Designing a minibinder against a Cellvibrio TusA family sulfurtransferase

How can a small helical protein cover an oily patch while accommodating the charged groups around it? That is the problem posed by this target, a sulfurtransferase TusA family protein from Cellvibrio. Its site combines leucines, a proline, a phenylalanine and an isoleucine, which favor burial, with lysine, arginine and aspartate, which need water or polar partners.

Target sequence: MKDQEAGIPAALKVVESAAALNCPVNLEVDARQLACPLPLLKAKQGLRALAVGELLRVWSTDAGSLKDFVSFAHITGQVLEGFYGQDGYYCFLIRKQS

Starting binder, 68 residues in four helices: QKEKEIMAEFGVDIEIMAKAFKYAEEDRELERRFERAEERFEENENEEDFRELLKVLKEIYEKFRAQQ

Here is the predicted structure of the unmutated complex.
């Protein structure tokens, strides 16, 4: 479900949904078992391979990943469209905007 | 873990890293240096290559921060 749109930067709108597990994406990046900052490095590399408008799913088991990916998307101008987290297992959907 | 300790040594946190990623897009030479350092670290996964990566990141960050 989308967040309220007015007055909130797109990079900060984050929706937790199990749909993130199966959403069709253009590229998968597996960063499970990697500690900070390695998941961000792999995500950055994945986004470089994508065209604007394409979608990346990143898998992580690092507990700080949500905060890290929220900051990453905001600062780099990408959109964190969704995530799902359970029992130390996370995935993130990042839409390339620039 | 070792990478976090090295990051702290260089004064690099996640925000600085993300800013450097963004700033690198503005300078092709620095972006190429950063990409080379990334590739070396991925291939070897050792402390020396990670330090070189952070050095380049910090150079990018400092250059563009001064221009803000």
């Amino acid at each position: 479900m989308k967040d309220q749109e007015a007055g909130i930067p797109a990079a900060l709108k984050v929706v937790e949904s199990a749909a993130a597990l199966n959403c069709p994406v253009n590229l998968e990046v597996d960063a499970r078992q990697l500690a900070c900052p390695l998941p961000l490095l792999k995500a950055k590399q994945g986004l470089r391979a994508l065209a604007v408008g394409e979608l990346l799913r990143v898998w992580s088991t690092d507990a700080g990943s949500l905060k890290d990916f929220v900051s990453f998307a905001h600062i780099t101008g990408q959109v964190l469209e969704g995530f799902y987290g359970q029992d130390g297992y996370y995935c993130f959907l990042i839409r390339k905007q620039s | 873990q070792k990478e976090k300790e090295i990051m702290a040594e260089f004064g690099v946190d996640i925000e600085i890293m993300a800013k450097a990623f963004k700033y690198a897009e503005e300078d092709r030479e620095l972006e190429r240096r950063f990409e080379r350092a990334e590739e070396r670290f991925e291939e070897n996964e050792n402390e020396e290559d990670f330090r070189e990566l952070l050095k380049v990141l910090k150079e990018i960050y400092e250059k563009f921060r001064a221009q803000q």

All structures and binding outcomes here are computed predictions, and none comes from an experiment. Each step mutates the best design so far and is compared with it.

1. Problem: What happens when binder helix 2 receives I14V, K19H and K22R? Solution: The trio is predicted to strengthen binding and is carried forward. The smaller V14 keeps target L40 and D68 but leaves C36, while H19 lies against target I75 as the lysine did. Where K22 only grazed I75, R22 hydrogen-bonds to its backbone and rests on target T76. Elsewhere, binder E38 trades a salt bridge with target K44 for a hydrogen bond to Q45, and binder Q1 loses its hydrogen bond to target C36. Arginine's new contacts may help, but no mutation is isolated.

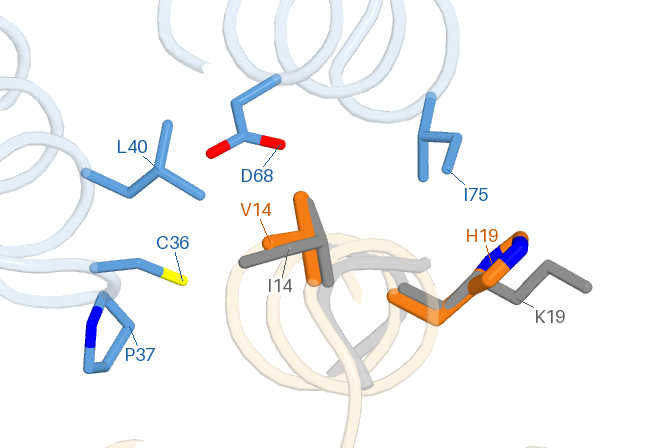
I14V and K19H near target C36, P37, L40, D68 and I75, with old side chains gray, new ones orange and target residues blue. Dashes in these pictures mark polar contacts in a single prediction; a bond that most other predictions lack is treated as absent in the text.

2. Problem: How does the charge reversal E35K in binder helix 3 fare? Solution: The modelled interaction gets stronger, and K35 is kept. E35 formed a salt bridge with target R48, whereas K35 lies against that arginine with like charges close together. These contacts do not explain the gain. Possibly lysine relieves a crowding of negative charge beside binder E31 and E38.

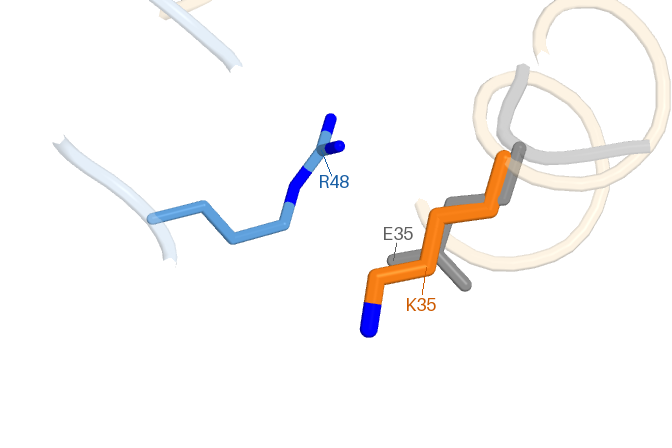
E35K beside target R48.

3. Problem: What follows from Q1I at the binder's N-terminus with F34Y in helix 3? Solution: The predicted effect is negative, so both are dropped. Q1 touched target A35, but I1 has no stable partner. F34 sat against target L41 and K44, whereas Y34 only skims them and R48. A hydroxyl may be awkward on this largely nonpolar surface, although either mutation could be responsible.

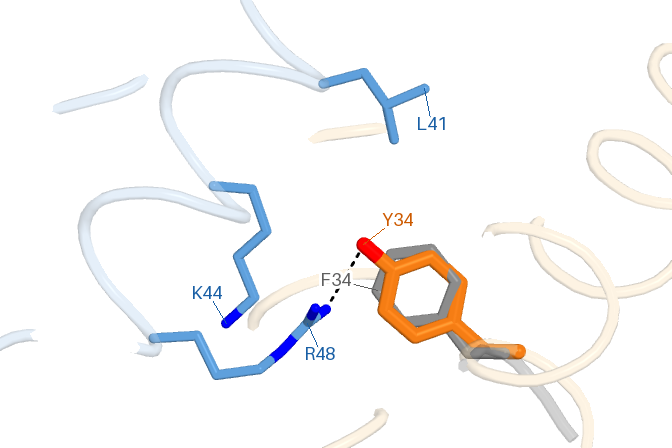
F34Y with target L41, K44 and R48.

4. Problem: What do K35E and F41Y in binder helix 3 do alongside K55R in helix 4? Solution: Together they are predicted to diminish binding and are discarded. E35 restores the salt bridge to target R48. Y41 keeps the phenylalanine's contact with target L38 but loses L41, and binder position 55 has no lasting contact either way. The regained charge pair does not rescue this combination.

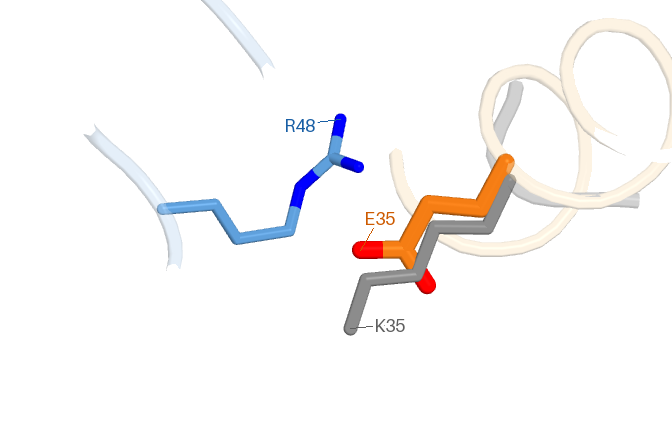
K35E next to target R48.

5. Problem: What is the effect of E3P in binder helix 1 with E45G in the loop after helix 3? Solution: The pair is predicted to boost binding and joins the best design so far. E3 brushed target C36, P37 and L38, and P3 just as lightly brushes A35, C36 and P37. Binder position 45 engages the target in neither form. Contacts offer little explanation, though proline often suits the start of a helix and glycine a turn.

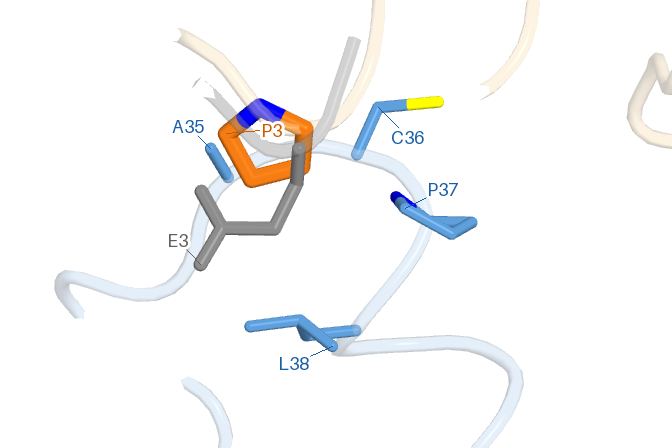
E3P near target A35, C36, P37 and L38.

6. Problem: Does E42N in binder helix 3 alter the prediction? Solution: Predicted binding is about the same, and E42 stays. The glutamate hydrogen-bonds to target Q45, which the shorter asparagine hardly reaches. This suggests that the bond contributes little, perhaps because water can replace it.

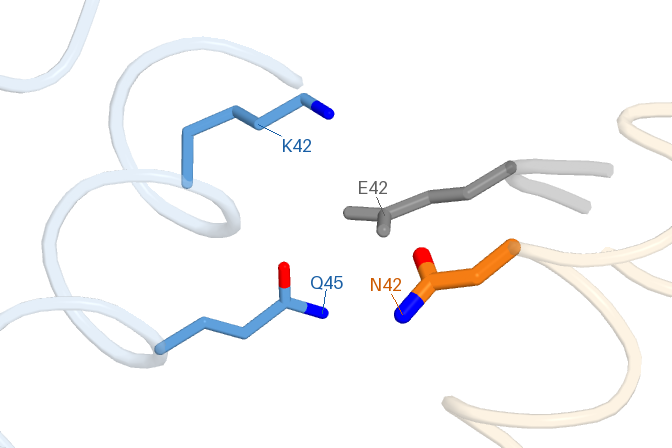
E42N with target K42 and Q45.

7. Problem: How does the binder respond to K4A, K35E and F64Y, in helices 1, 3 and 4? Solution: The modelled interaction gets much weaker, and none is kept. Binder position 4 grazes target C36 before and after, while position 64 has no stable target contact. E35 pairs with target R48, but binder E31 loses its own bridge to that arginine, and binder R22 leaves target T76. The large drop cannot be assigned to one mutation.

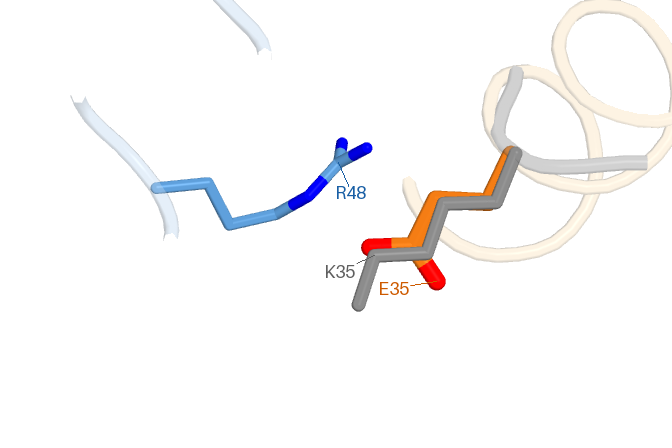
K35E and target R48.

8. Problem: What does K35E do alone in binder helix 3? Solution: It is predicted to weaken binding, so K35 remains. The lysine lay against target R48, which the glutamate here scarcely meets. Binder E25 and E31 lose their salt bridges to target K44 and R48, respectively, and binder F34 loses target L41. With step 2, this supports a preference for lysine, whether or not glutamate forms its own bridge.

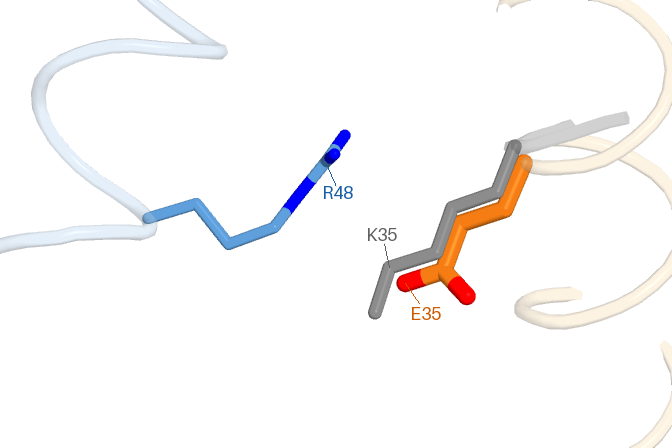
The K35E mutation beside target R48.

9. Problem: What comes of A18L and F21W in binder helix 2, combined with E42N in helix 3? Solution: Predicted binding diminishes, and the set is dropped. L18 adds target S71 to the alanine's F72 and I75, and W21 adds target L40 to the phenylalanine's L41, K44 and F72. N42 retains the hydrogen bond to target Q45. However, binder F34 loses target L41, and binder E31 its bridge to target R48. The added bulk may displace neighbors, so touching more residues need not help.

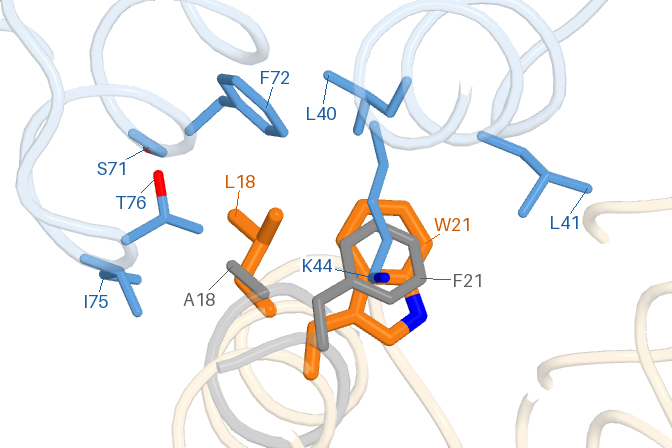
F21W and A18L among target L40, L41, K44, S71, F72, I75 and T76.

10. Problem: How does F34Q in binder helix 3 compare? Solution: Its predicted effect is negative, and F34 is retained. The ring covered target L41 and K44, while glutamine only brushes K44 and R48. Binder E38 gains a bridge to target K44 but loses its hydrogen bond to Q45, and binder E25 and E31 lose their bridges. A nonpolar ring probably suits the leucine and the lysine's carbon chain better than an amide does.

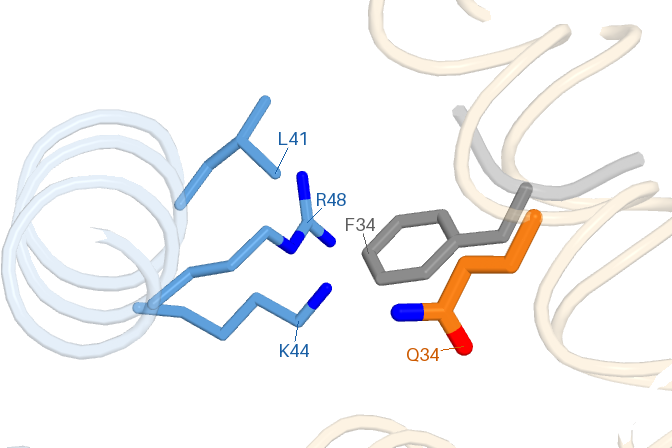
F34Q near target L41, K44 and R48.

11. Problem: What happens with F50M in binder helix 4? Solution: The modelled interaction weakens, so methionine is not adopted. F50 rests on target P37, whereas M50 lies against target L38. Both side chains are hydrophobic, which suggests that the shape or rigidity of a ring matters here.

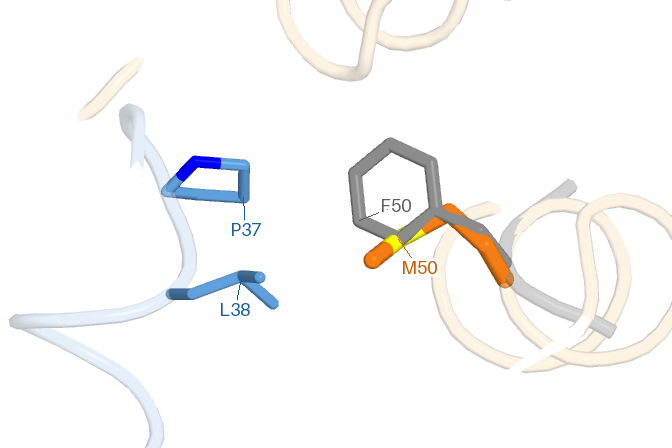
F50M with target P37 and L38.

12. Problem: What does D13S do in the loop before binder helix 2? Solution: The predicted effect is neutral, and D13 stays. Neither residue holds a contact with the target. Binder E15 gains a hydrogen bond to target S71, without evident benefit.

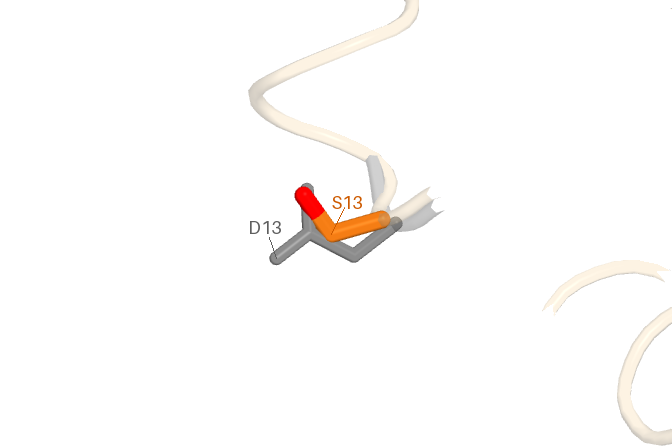
D13S, with no target residue close enough to be drawn.

13. Problem: How does F50Y in binder helix 4 fare? Solution: Modelled binding is essentially unchanged, and F50 stays. Tyrosine only skims target P37 and L38, where phenylalanine sat against P37. Taken with step 11, this suggests that an aromatic ring matters more than close contact with the proline, perhaps by supporting the binder's fold.

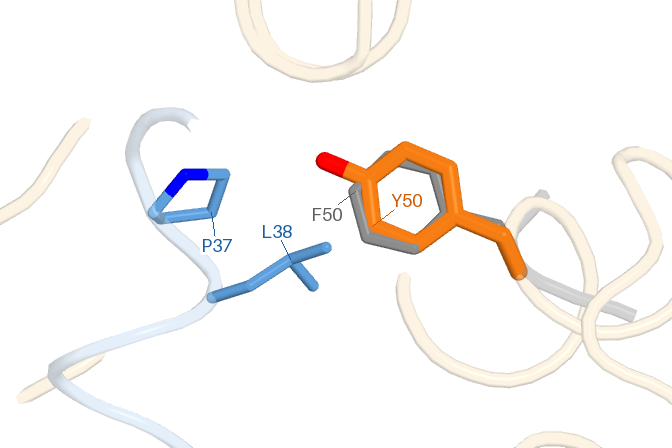
F50Y beside target P37 and L38.

14. Problem: What results from K4A, A18L and F41Y, in binder helices 1, 2 and 3? Solution: Predicted binding holds about level, and none is carried forward. A4 grazes target C36 as K4 did, L18 again adds target S71, and Y41 this time preserves both target L38 and L41. Binder P3 and M17 gain target L38 and L40, respectively, while binder R22 loses its hydrogen bond to target I75. Gains and losses may cancel, or each may be small.

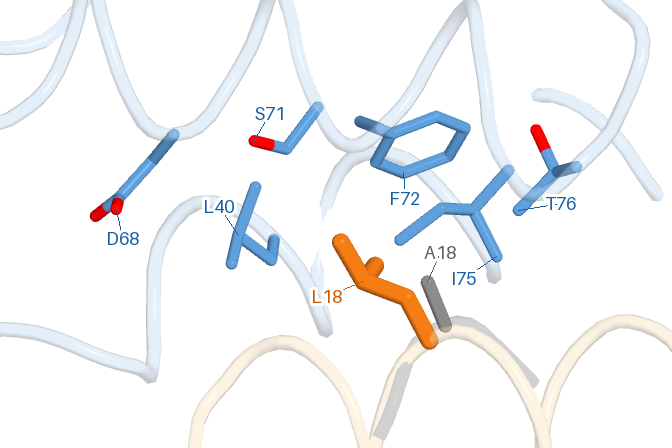
A18L among target L40, D68, S71, F72, I75 and T76.

15. Problem: What is the effect of H19F in binder helix 2? Solution: The modelled interaction is about as strong as before, so H19 remains. Histidine lies against target I75, which phenylalanine only brushes. The backbone of binder F21 gains a hydrogen bond to target K44, and binder E31 loses its bridge to target R48. Losing that bridge is therefore not always accompanied by a predicted penalty.

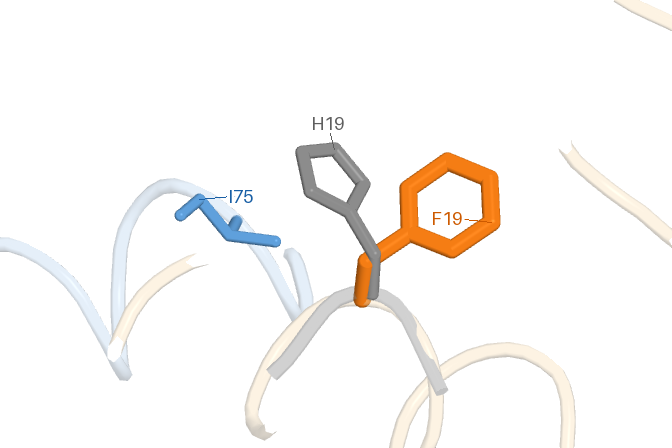
H19F next to target I75.

16. Problem: What happens when K4A in binder helix 1 accompanies F34Q in helix 3? Solution: The pair is predicted to weaken binding and is discarded. A4 keeps a glancing contact with target C36, while Q34 gives up target L41 and hardly reaches K44. Binder E25 and E31 again lose their salt bridges as binder E38 gains one with target K44. The resemblance to step 10 points to removal of the ring as the likely cause.

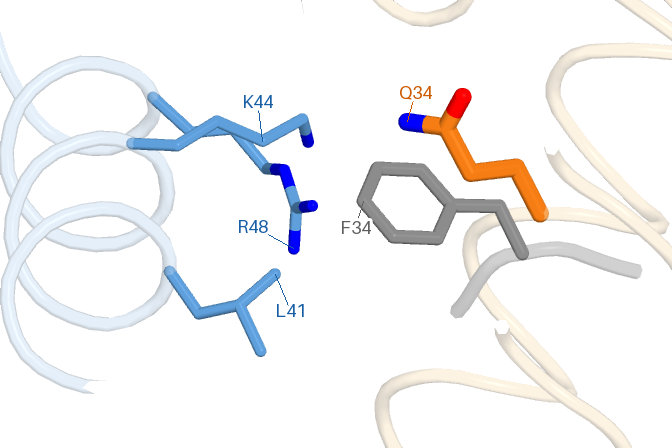
F34Q with target L41, K44 and R48.

The best design overall comes from step 5 and carries E3P, I14V, K19H, K22R, E35K and E45G. It is predicted to bind far better than the starting design, and its interface is modelled with confidence.

Final sequence: QKPKEIMAEFGVDVEIMAHAFRYAEEDRELERRFKRAEERFEENGNEEDFRELLKVLKEIYEKFRAQQ

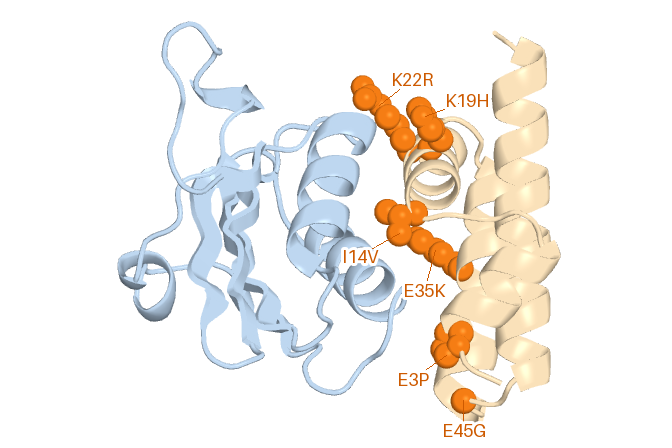
The whole final complex, with the target pale blue, the binder pale orange and side chains that differ from the start as orange spheres.

For this target, the predictions favor a nonpolar center supplied mainly by binder helices 2 and 3. Binder F21, F34, F41 and L53 gather around target L41, while binder M7, M17 and F50 cover target P37. Binder V14 meets target L40, and binder A18 meets target F72 and I75. The clearest preferences in this center are phenylalanine at binder position 34 and an aromatic ring at 50.

Around the rim, the favored design pairs binder E25 with target K44, and binder E31 and E38 with target R48, yet position 35 does better with lysine than glutamate. Binder R22 reaches the backbone of target I75, though it is supported only together with V14 and H19, just as binder P3 and G45 are supported only as a pair.

The predictions argue against glutamate at binder position 35, glutamine at 34 and methionine at 50. Tyrosine at 34 and tryptophan at 21 also deserve caution, although both appear only alongside other mutations.